# Mutating a minibinder against a Parapedobacter tetratricopeptide repeat protein

The binder covers a mostly helical surface of a tetratricopeptide repeat-containing protein from Parapedobacter, possibly a single domain of it. The surface runs from a highly charged stretch, along a leucine-rich helix, to a loop bearing a tyrosine.

Target sequence: MAKKKIATSTRMEEARQLEKAGKHAEALKLYRTLTRGKRLNADAYNRMMVILRKQKQYKTELEVIRRAIAAAEAAEAANRKAIGERDRDSAALSRKLADSLGLLNDEGLPVYEDPQVTAWRKREAVVEKRIRSAGSRR

Starting minibinder, 94 residues: SKKKNLKKVKELIELLKEKIKELKKEIKELPEKKKKERKEKEFQIELKELMIELAEEIKKMDDPEEIKEYLRKAMEKNGDIVDAFKGGGFNPNQ

This is the structural model for those sequences.
Amino acid sequence: MAKKKIATSTRMEEARQLEKAGKHAEALKLYRTLTRGKRLNADAYNRMMVILRKQKQYKTELEVIRRAIAAAEAAEAANRKAIGERDRDSAALSRKLADSLGLLNDEGLPVYEDPQVTAWRKREAVVEKRIRSAGSRR
Amino acid sequence: SKKKNLKKVKELIELLKEKIKELKKEIKELPEKKKKERKEKEFQIELKELMIELAEEIKKMDDPEEIKEYLRKAMEKNGDIVDAFKGGGFNPNQ
């Protein structure tokens, strides 16, 4: 875990340097590799979105946004499963505590969404509107 | 469902503290060679301590935006532990 995190951090810095140098195709390629790890790498997704928006590649940006949202949802599901397997009573107690704090709705689902995911959904809507305004291409 | 039940929150925090105390006692009784079991119990303590910390702060908050920002900062600060916890306490169950 520690060695993989160190290597990921180094590759993120390499990608940022490529981006600063204007080598956007190379930066995008490296950022995309960095999004394939087991842990969600929101920074890599965000940098890809920024580059693609500047290049007006709206359909490609939209695909990246949707993949980032799906990756966040998958990570949350995996974390729920992992906690339940390692610490059954904490999983049960955290749920009771969240409910008592008013953090769950009437269906027992979280009221709170990760602000990163909320931001991605807002950007998704903006990009979808731009695609419609430009005369959709598919 | 969105209203707090502070009496229940207090009860759950005290229960968590009792379980932490039990885990610490179990760790003291473990043979030194049982490193994996010790690490699992230490993880369970850290998770419960995080649950208490989050609950103590959130129970004081009424503004949903303040709660959302607090949780965002806790994720940045606590890394892997918060990632492991996030799915347990704030699950999107159907």
């Amino acid at each position: 875990m520690a060695k993989k995190k160190i290597a990921t951090s180094t590759r993120m810095e390499e990608a940022r340097q490529l981006e600063k140098a204007g080598k956007h195709a190379e930066a995008l390629k490296l950022y995309r590799t960095l999004t394939r790890g087991k842990r969600l790498n929101a920074d890599a997704y965000n940098r890809m979105m920024v580059i693609l928006r500047k290049q007006k590649q709206y359909k490609t940006e939209l695909e990246v946004i949707r993949r980032a949202i799906a990756a966040a949802e998958a990570a949350e599901a995996a974390n729920r499963k992992a906690i339940g397997e390692r610490d059954r009573d904490s999983a049960a107690l955290s749920r009771k505590l969240a409910d008592s704090l008013g953090l769950l709705n009437d269906e027992g689902l979280p009221v709170y969404e990760d602000p990163q995911v909320t931001a991605w959904r807002k950007r998704e809507a903006v990009v979808e509107k731009r695609i419609r305004s430009a005369g959709s291409r598919r | 469902s969105k209203k707090k039940n502070l009496k229940k929150v207090k009860e759950l925090i005290e229960l968590l503290k009792e379980k932490i105390k039990e885990l610490k006692k179990e760790i003291k009784e473990l043979p030194e060679k049982k490193k994996k079991e010790r690490k699992e119990k230490e993880f369970q303590i850290e998770l419960k301590e995080l649950m208490i910390e989050l609950a103590e702060e959130i129970k004081k908050m009424d503004d949903p935006e303040e709660i959302k920002e607090y949780l965002r900062k806790a994720m940045e600060k606590n890394g892997d532990i918060v990632d492991a916890f996030k799915g347990g306490g704030f699950n999107p169950n159907q």

All structures and binding effects here are computed, so however plausible, they remain unmeasured predictions. Each step mutates the binder in the best design so far and is compared with that design.

## Step 1

Ala55 to Leu, Leu71 to Phe and Ala84 to Glu give a far poorer predicted binder. Beforehand, Ala55 in helix 2 rests against target Leu97, Leu71 in helix 3 meets target Tyr112, and Ala84 in helix 4 grazes target Asn79 and Ile83. The variant cannot be placed reliably on the target. All three side chains grow, so crowding is possible, but none can be singled out.

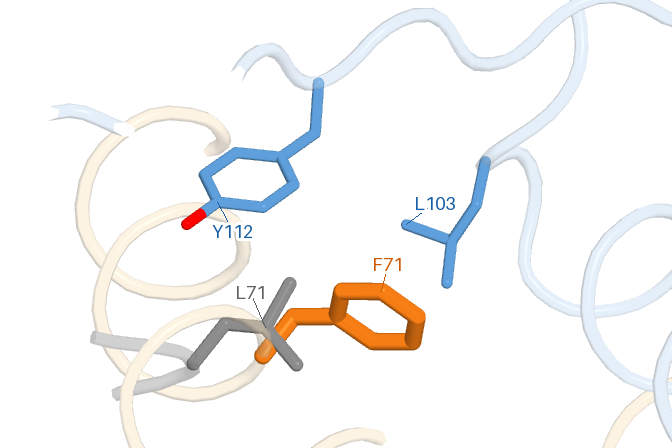
Leu71 to Phe, overlaid on the earlier pose near target Leu103 and Tyr112, with the old side chain gray, the new one orange and target residues blue. The close-ups each come from a single predicted structure, whose polar contacts are dashed; the description keeps to bonds found in a majority of the models.

## Step 2

Leu16 to Ile, in helix 1, leaves predicted affinity about level. The leucine lies against target Leu93, while the isoleucine only brushes Leu93 and Leu97. Binder Lys86 gains a hydrogen bond to the backbone of target Tyr112. Either hydrophobic shape seems acceptable, and the starting design stays.

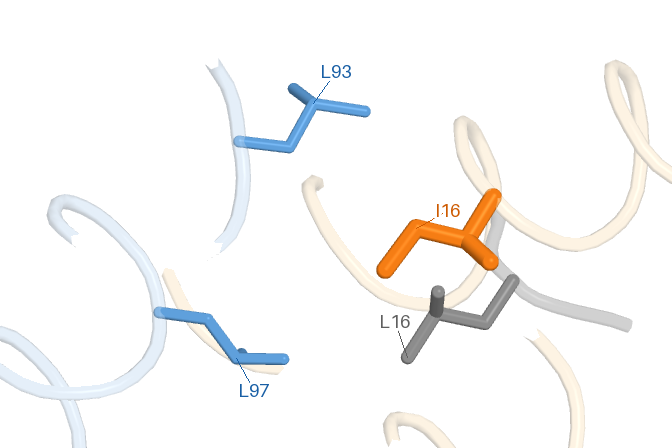
Leu16 to Ile beside target Leu93 and Leu97.

## Step 3

With Arg72 to Glu, in helix 3, the design is predicted to bind more tightly. The arginine has no lasting contact with the target, and the glutamate just reaches target Pro115. Binder Met51 also loses contact with target Ser90. These small changes do not explain the gain. Glu72 is carried forward in the new best design so far.

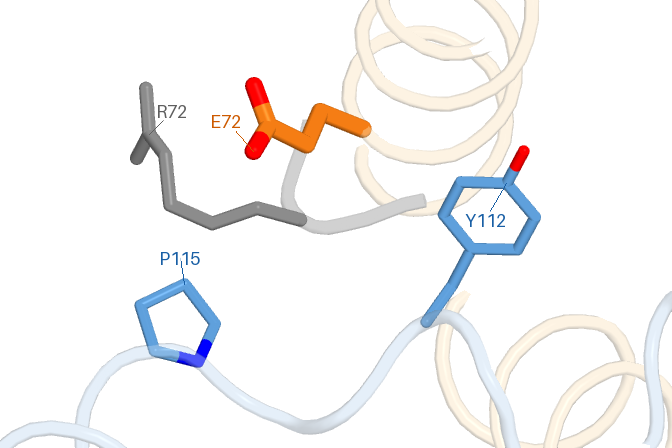
Arg72 to Glu near target Tyr112 and Pro115.

## Step 4

Lys68 to Gln, Gly87 to Ala and Asn91 to Leu are together computed to be unfavorable. Position 68 in helix 3 stays against target Tyr112. Position 87 in helix 4 trades faint contact with target Leu104 and Pro110 for faint contact with Ala75, and loop position 91 leaves target Arg80. The binder repositions, and its Asp80 loses a backbone hydrogen bond with target Asn79. The cause is unresolved, and all three are dropped.

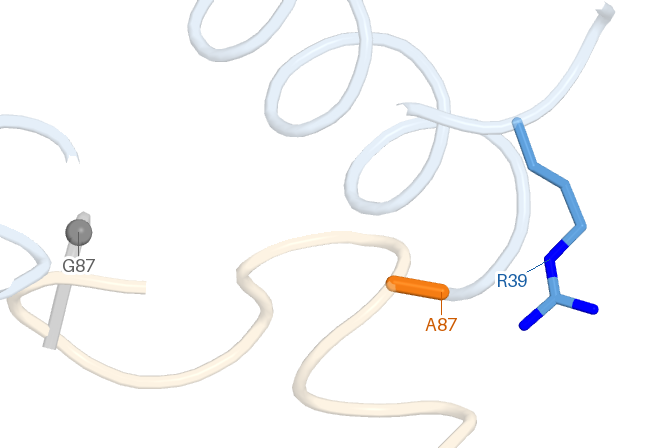
Gly87 to Ala near target Arg39, with the old binder superimposed on the new pose.

## Step 5

Predicted affinity falls with Glu40 to Val. This helix 2 glutamate forms a salt bridge with target Arg86, which valine only skims. Binder Leu15 also comes away from target Leu93, though Pro64 and Ala84 of the binder pick up contacts. The lost charge pair is the likely cost, and Glu40 stays.

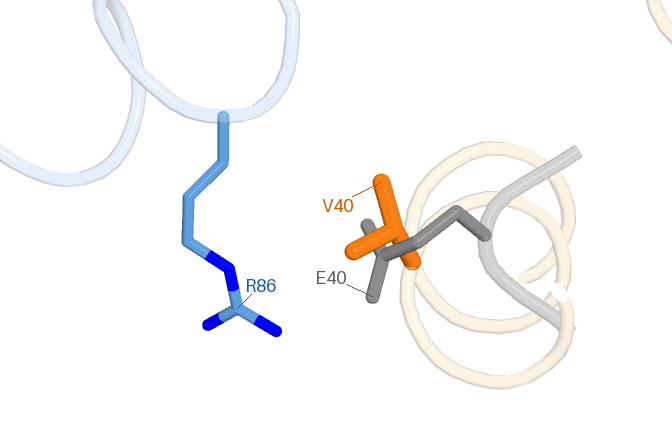
Glu40 to Val beside target Arg86.

## Step 6

Lys68 to Gln on its own makes no appreciable difference to predicted binding. Both side chains lie against target Tyr112, suggesting that the ring needs no positive charge from this neighbor. The mutation is not kept at this step.

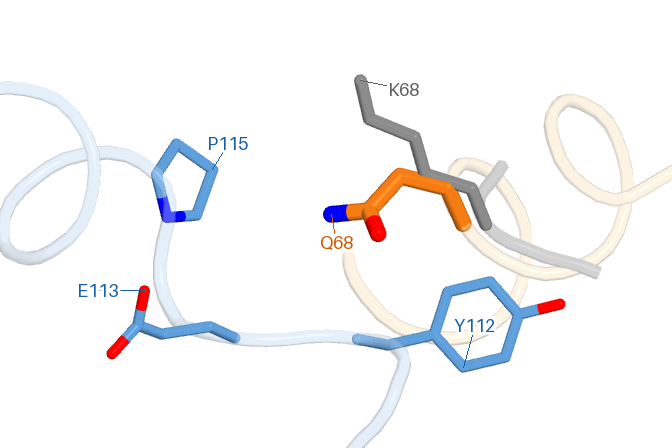
Lys68 to Gln with target Tyr112, Glu113 and Pro115.

## Step 7

The modelled interface deteriorates sharply with Lys2 to Gln, Ala55 to Ile and Leu71 to Phe. In the N-terminal loop, Lys2 reaches target Gly102, Leu104 and Asn105, of which glutamine keeps only Asn105. Ile55 preserves the alanine's contacts with target Leu97 and Leu101, but Phe71 disengages from target Tyr112, and binder Met51 leaves Leu97. Added bulk at 55 or 71 may disturb the fit, though neither is isolated here.

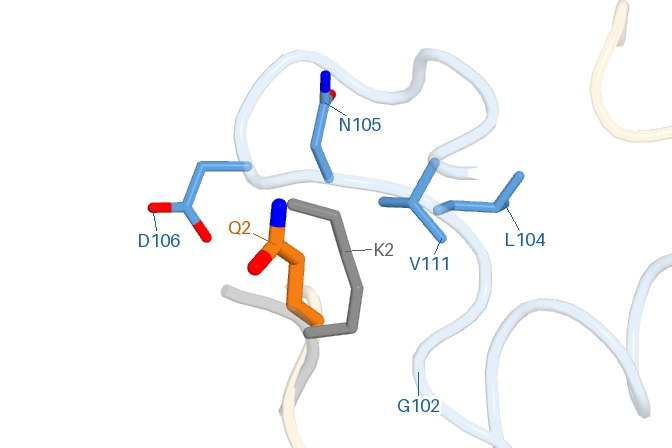
Lys2 to Gln near target Gly102, Leu104, Asn105 and Asp106.

## Step 8

Ala55 to Leu alone is predicted to bind much more weakly. Alanine sits against both target Leu97 and Leu101, whereas leucine meets only Leu97. The binder settles differently, and its Asn5 and Val9 lose their hold on target Ser100. The site probably has room only for a small side chain, which would also fit steps 1 and 7. Ala55 stays.

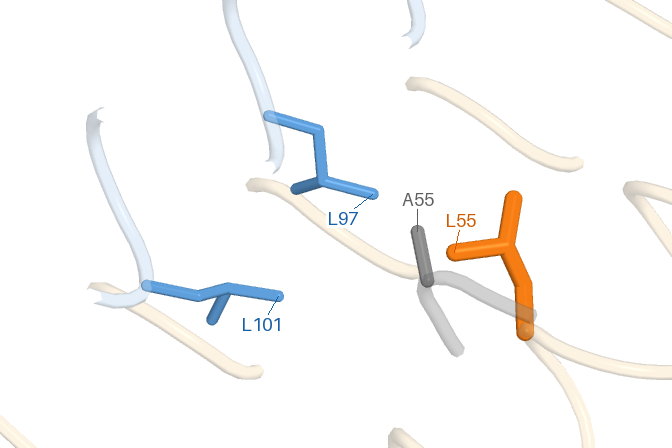
Ala55 to Leu against target Leu97 and Leu101.

## Step 9

Gly87 to Ala is computed to be roughly neutral. Glycine lightly touches target Leu104 and Pro110, while alanine rests on target Glu76, and the mutation is set aside. Since this and Lys68 to Gln are each tolerated alone, the loss in step 4 probably comes from Asn91 to Leu or from the combination.

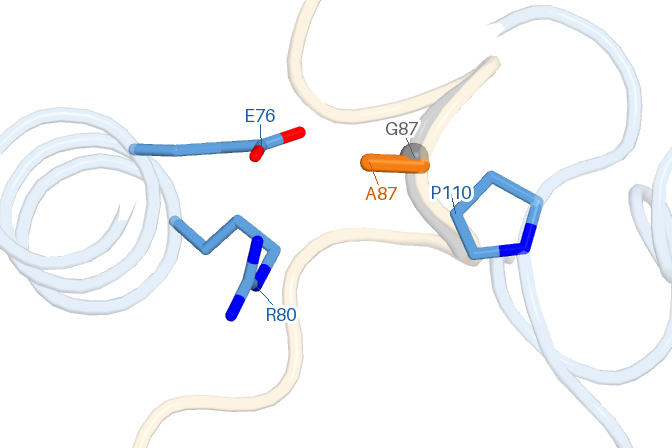
Gly87 to Ala with target Glu76, Arg80 and Pro110.

## Step 10

Lys8 to Leu, Phe85 to Met and Asn91 to Leu make a poorer predicted binder. Position 8 in helix 1 remains against target Ser100, and position 91 moves from the edge of target Arg80 to that of Pro110. In helix 4, Phe85 covers a hydrophobic patch of target Leu97, Ala98, Leu101 and Leu103, while methionine merely grazes Ser94. The binder moves, and new salt bridges from its Asp80 and Asp83 to target Arg39 do not compensate. Uncovering the patch is a plausible cause, though not a proven one.

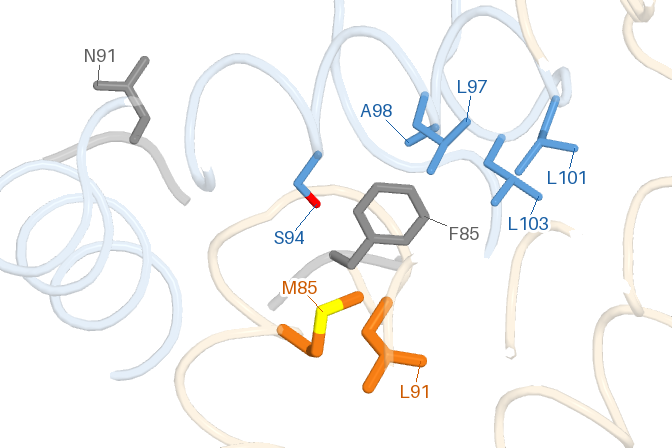
Phe85 to Met and Asn91 to Leu, with target Ser94, Leu97, Ala98, Leu101 and Leu103.

## Step 11

Combining Leu12 to Val, Gln44 to Ile and Phe85 to Tyr lowers predicted affinity. In helix 1, position 12 keeps target Leu97 but exchanges Lys96 for Leu93. In helix 2, Ile44 still meets target Asp87 but cannot make the glutamine's hydrogen bond to the backbone of target Arg86. Tyr85 has no persistent target contact, perhaps because its hydroxyl suits the leucine patch poorly. Any of these could contribute.

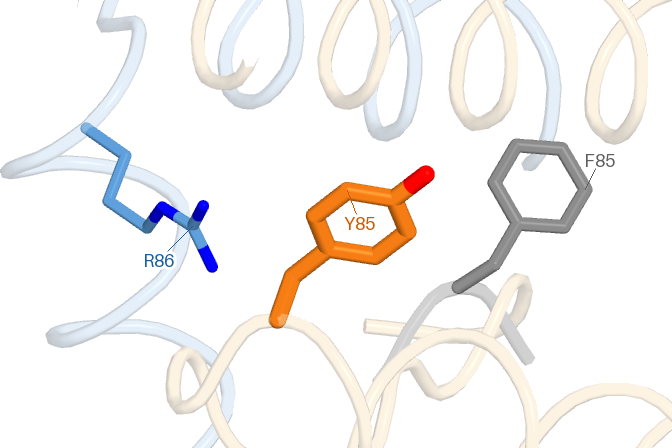
Phe85 to Tyr with target Arg86, the old binder overlaid on the new pose.

## Step 12

Phe85 to Val by itself is predicted to bind more weakly. Valine gives up the hydrophobic patch and only brushes target Ser94. The binder reorients, with its Met51 leaving target Leu97 and its Asp80 and Asp83 pairing with target arginines. Together with the methionine and tyrosine variants, this suggests that the patch favors a broad, wholly nonpolar ring. Phe85 stays.

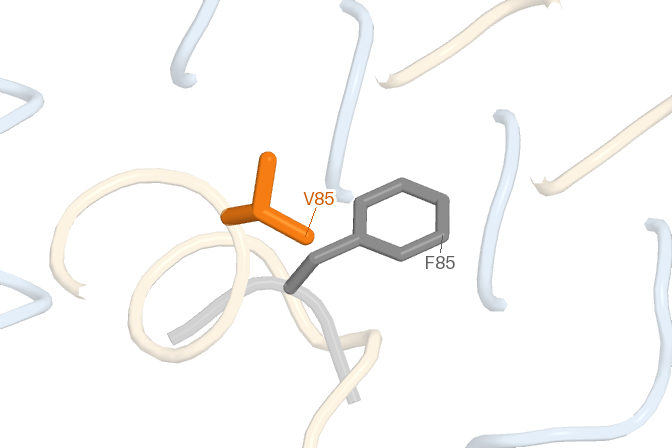
Phe85 to Val, with the old binder overlaid on the new pose and no target residue near enough to draw.

## Step 13

Lys59 to Val, Leu71 to Ser and Pro92 to Asp are computed to be unfavorable as a set. Position 59 in helix 2 stays at the fringe of target Leu101. Ser71 loses target Tyr112, loop residue Asp92 loses the proline's contact with target Lys81, and binder Ile58 leaves target Leu103. Replacing nonpolar contacts with polar groups probably costs packing, but the shares cannot be separated.

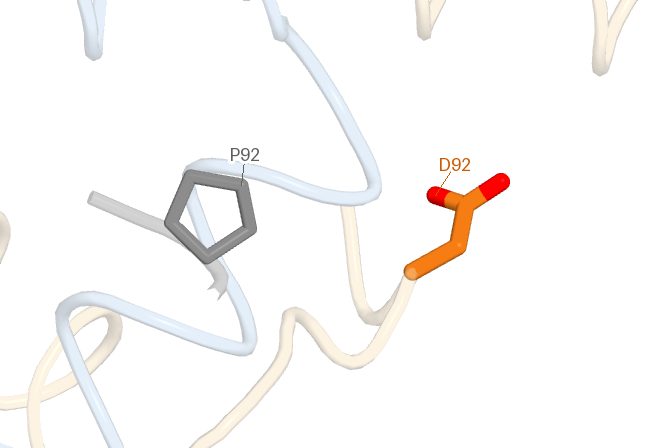
Pro92 to Asp, with the old binder superimposed on the new pose and no target residue within drawing range.

## Step 14

Predicted affinity falls steeply with Leu12 to Phe, Phe43 to Lys and Asn91 to Pro. Phe12 lies across target Leu93, Ser94 and Leu97 instead of Lys96 and Leu97. In helix 2, Lys43 loses the phenylalanine's contact with target Arg86, possibly through charge repulsion. Pro91 drifts from target Arg80 to Gly108. As in step 8, the binder is displaced and its Asn5 and Val9 let go of target Ser100. No single mutation can be blamed.

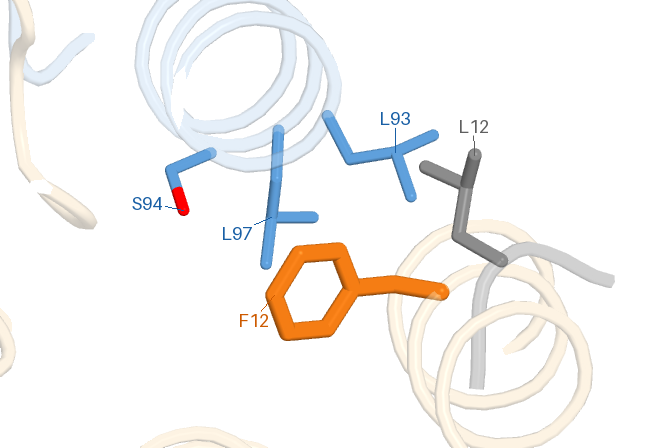
Leu12 to Phe with target Leu93, Ser94 and Leu97, the old binder overlaid on the new pose.

## Step 15

Gln44 to His, Ile58 to Val and Ala84 to Glu yield a much poorer predicted binder. Previously, Gln44 engages target Arg86 and Asp87, Ile58 in helix 2 meets target Leu101 and Leu103, and Ala84 grazes target Asn79, Arg80 and Ile83. No trustworthy binding arrangement emerges for the variant. Step 1 also contains Glu84 and ends this way, which makes it a suspect, but it is never tested alone.

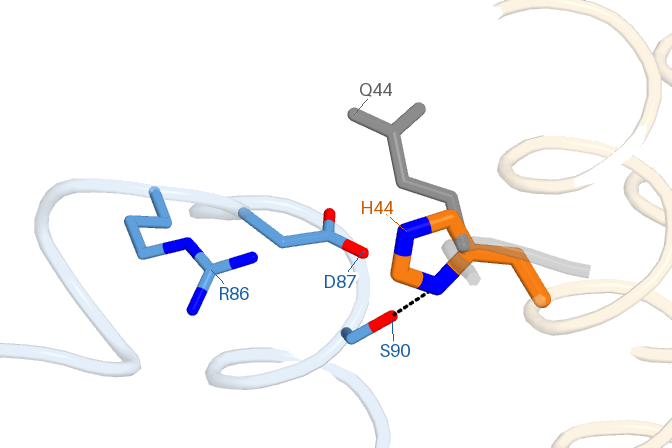
Gln44 to His near target Arg86, Asp87 and Ser90.

## Step 16

The modelled interface improves with Lys8 to Glu, Leu47 to Ser and Lys68 to Gln. Glu8 adds a hydrogen bond to its contact with target Ser100. In helix 2, Leu47 lies against target Ile83 and Asp87, whereas Ser47 hydrogen-bonds to Asp87, a natural partner for a hydroxyl. Binder Phe43 and Ala84 now cover Ile83. Gln68 keeps target Tyr112 and bonds to the backbone of target Glu113.

Gln68 was neutral alone, so the gain probably involves the other mutations or their combination. All three join Glu72 in the best design so far.

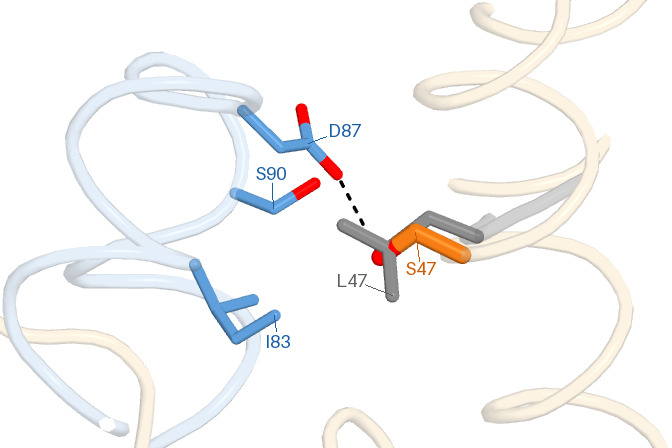
Leu47 to Ser with target Ile83, Asp87 and Ser90.

## Step 17

With Glu40 to Pro, Lys86 to Ala and Phe90 to Leu, the design is predicted to bind far more weakly. Pro40 loses the salt bridge to target Arg86 and may distort helix 2. Ala86 in helix 4 loses the hydrogen bond to the backbone of target Tyr112. Loop residue Phe90 spans target Ile83, Gly84, Asp87, Ser90 and Ser94, but leucine ends up at target Glu73 as the binder moves. Step 5 suggests that losing Glu40 accounts for part of the damage.

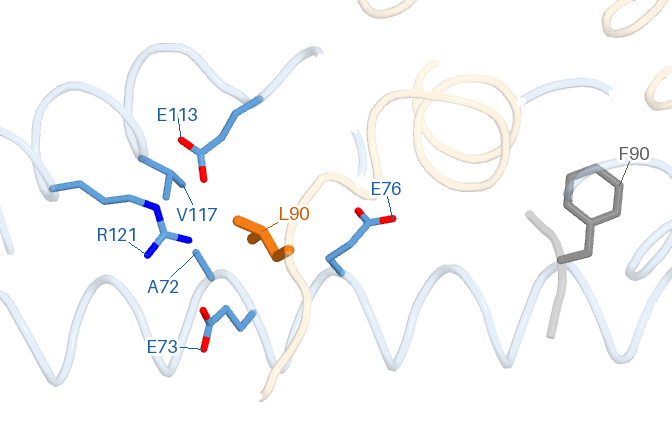
Phe90 to Leu near target Ala72, Glu73 and Glu76, with the old binder overlaid on the new pose.

## Step 18

Lys4 to Glu, in the N-terminal loop, leaves predicted affinity essentially unchanged. The contact with target Leu101 disappears, as do binder Lys2's salt bridge to target Asp99 and binder Asn5's backbone hydrogen bond with target Ser100. These contacts at the chain's tip appear to contribute little. The mutation is not kept.

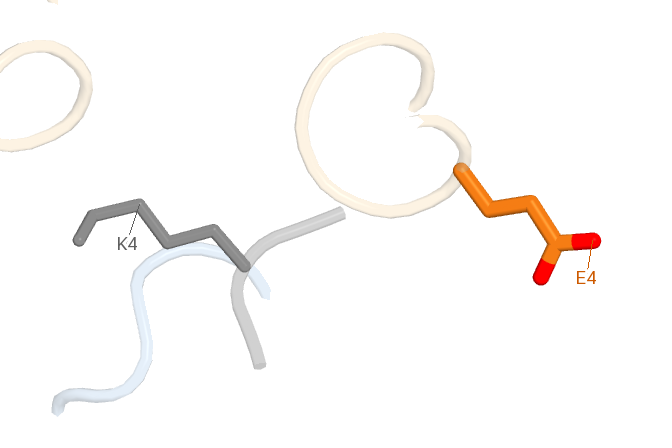
Lys4 to Glu, with the old binder overlaid on the new pose and no target residue close enough to show.

## Step 19

Asp83 to Tyr, Gly87 to Tyr and Pro92 to Thr result in a poorer predicted binder. In helix 4, Tyr83 replaces a like-charge approach to target Glu76 with packing. Gly87's backbone hydrogen bond with target Arg80 gives way to Tyr87's contacts with target Glu76, Pro110 and the Asp114 backbone. Thr92 keeps the proline's contacts with target Gly84 and Arg88 but loses Glu85 and Ala91. With gains and losses mixed, the contacts give no clear explanation, and all three are dropped.

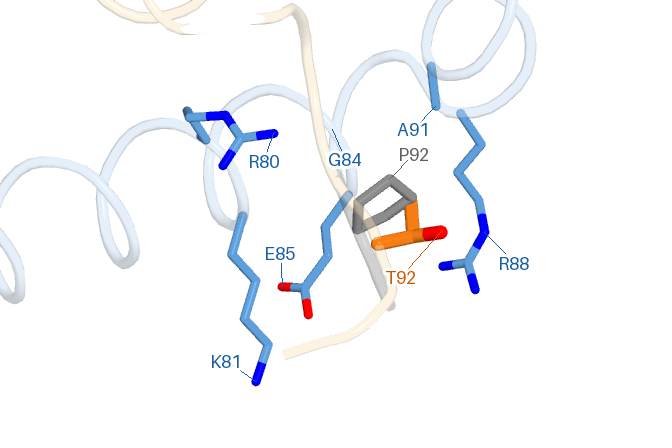
Pro92 to Thr near target Gly84, Glu85, Arg88 and Ala91.

## The final design

The best design overall comes from step 16 and carries Lys8 to Glu, Leu47 to Ser, Lys68 to Gln and Arg72 to Glu. It is a far better predicted binder than the starting design, and its interface is modelled with confidence.

Final sequence: SKKKNLKEVKELIELLKEKIKELKKEIKELPEKKKKERKEKEFQIESKELMIELAEEIKKMDDPEEIQEYLEKAMEKNGDIVDAFKGGGFNPNQ

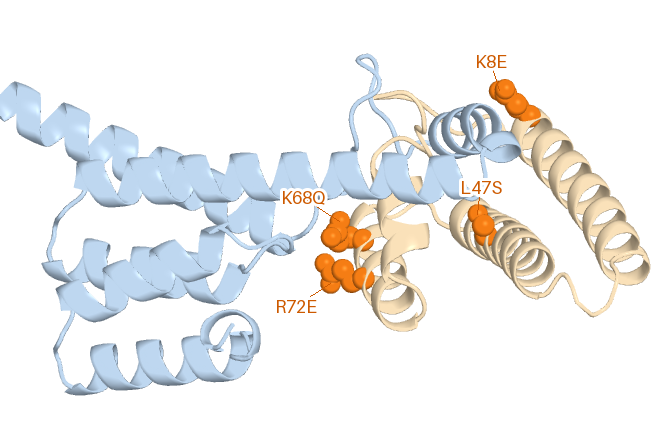
The final complex, with the target pale blue, the binder pale orange and side chains that differ from the start as orange spheres.

## What this target wants from a binder

The predictions favor closely fitted nonpolar side chains around target Leu97, Leu101 and Leu103. Single mutations support a small alanine at binder position 55 and a phenylalanine at 85, with Val9, Leu12 and Ile58 completing the cover. Binder Leu71 against target Tyr112 and Phe90 along the target helix also look worth keeping, though they are changed only in combinations.

At the charged end, the predictions favor complementary polar groups: binder Glu40 for target Arg86, supported by Gln44 and by Lys48, which pairs with target Asp87 and Asp89. Glu8, Ser47 and Gln68 are favored as a group, each adding a hydrogen bond. Glu72 is favored over arginine, for reasons its contacts do not reveal.

Binder positions 4, 16 and 87 tolerate the single mutations tried. The predictions argue most clearly against bulk at 55, a smaller side chain at 85 and loss of the acid at 40, and more tentatively against glutamate at 84 and leucine at 91.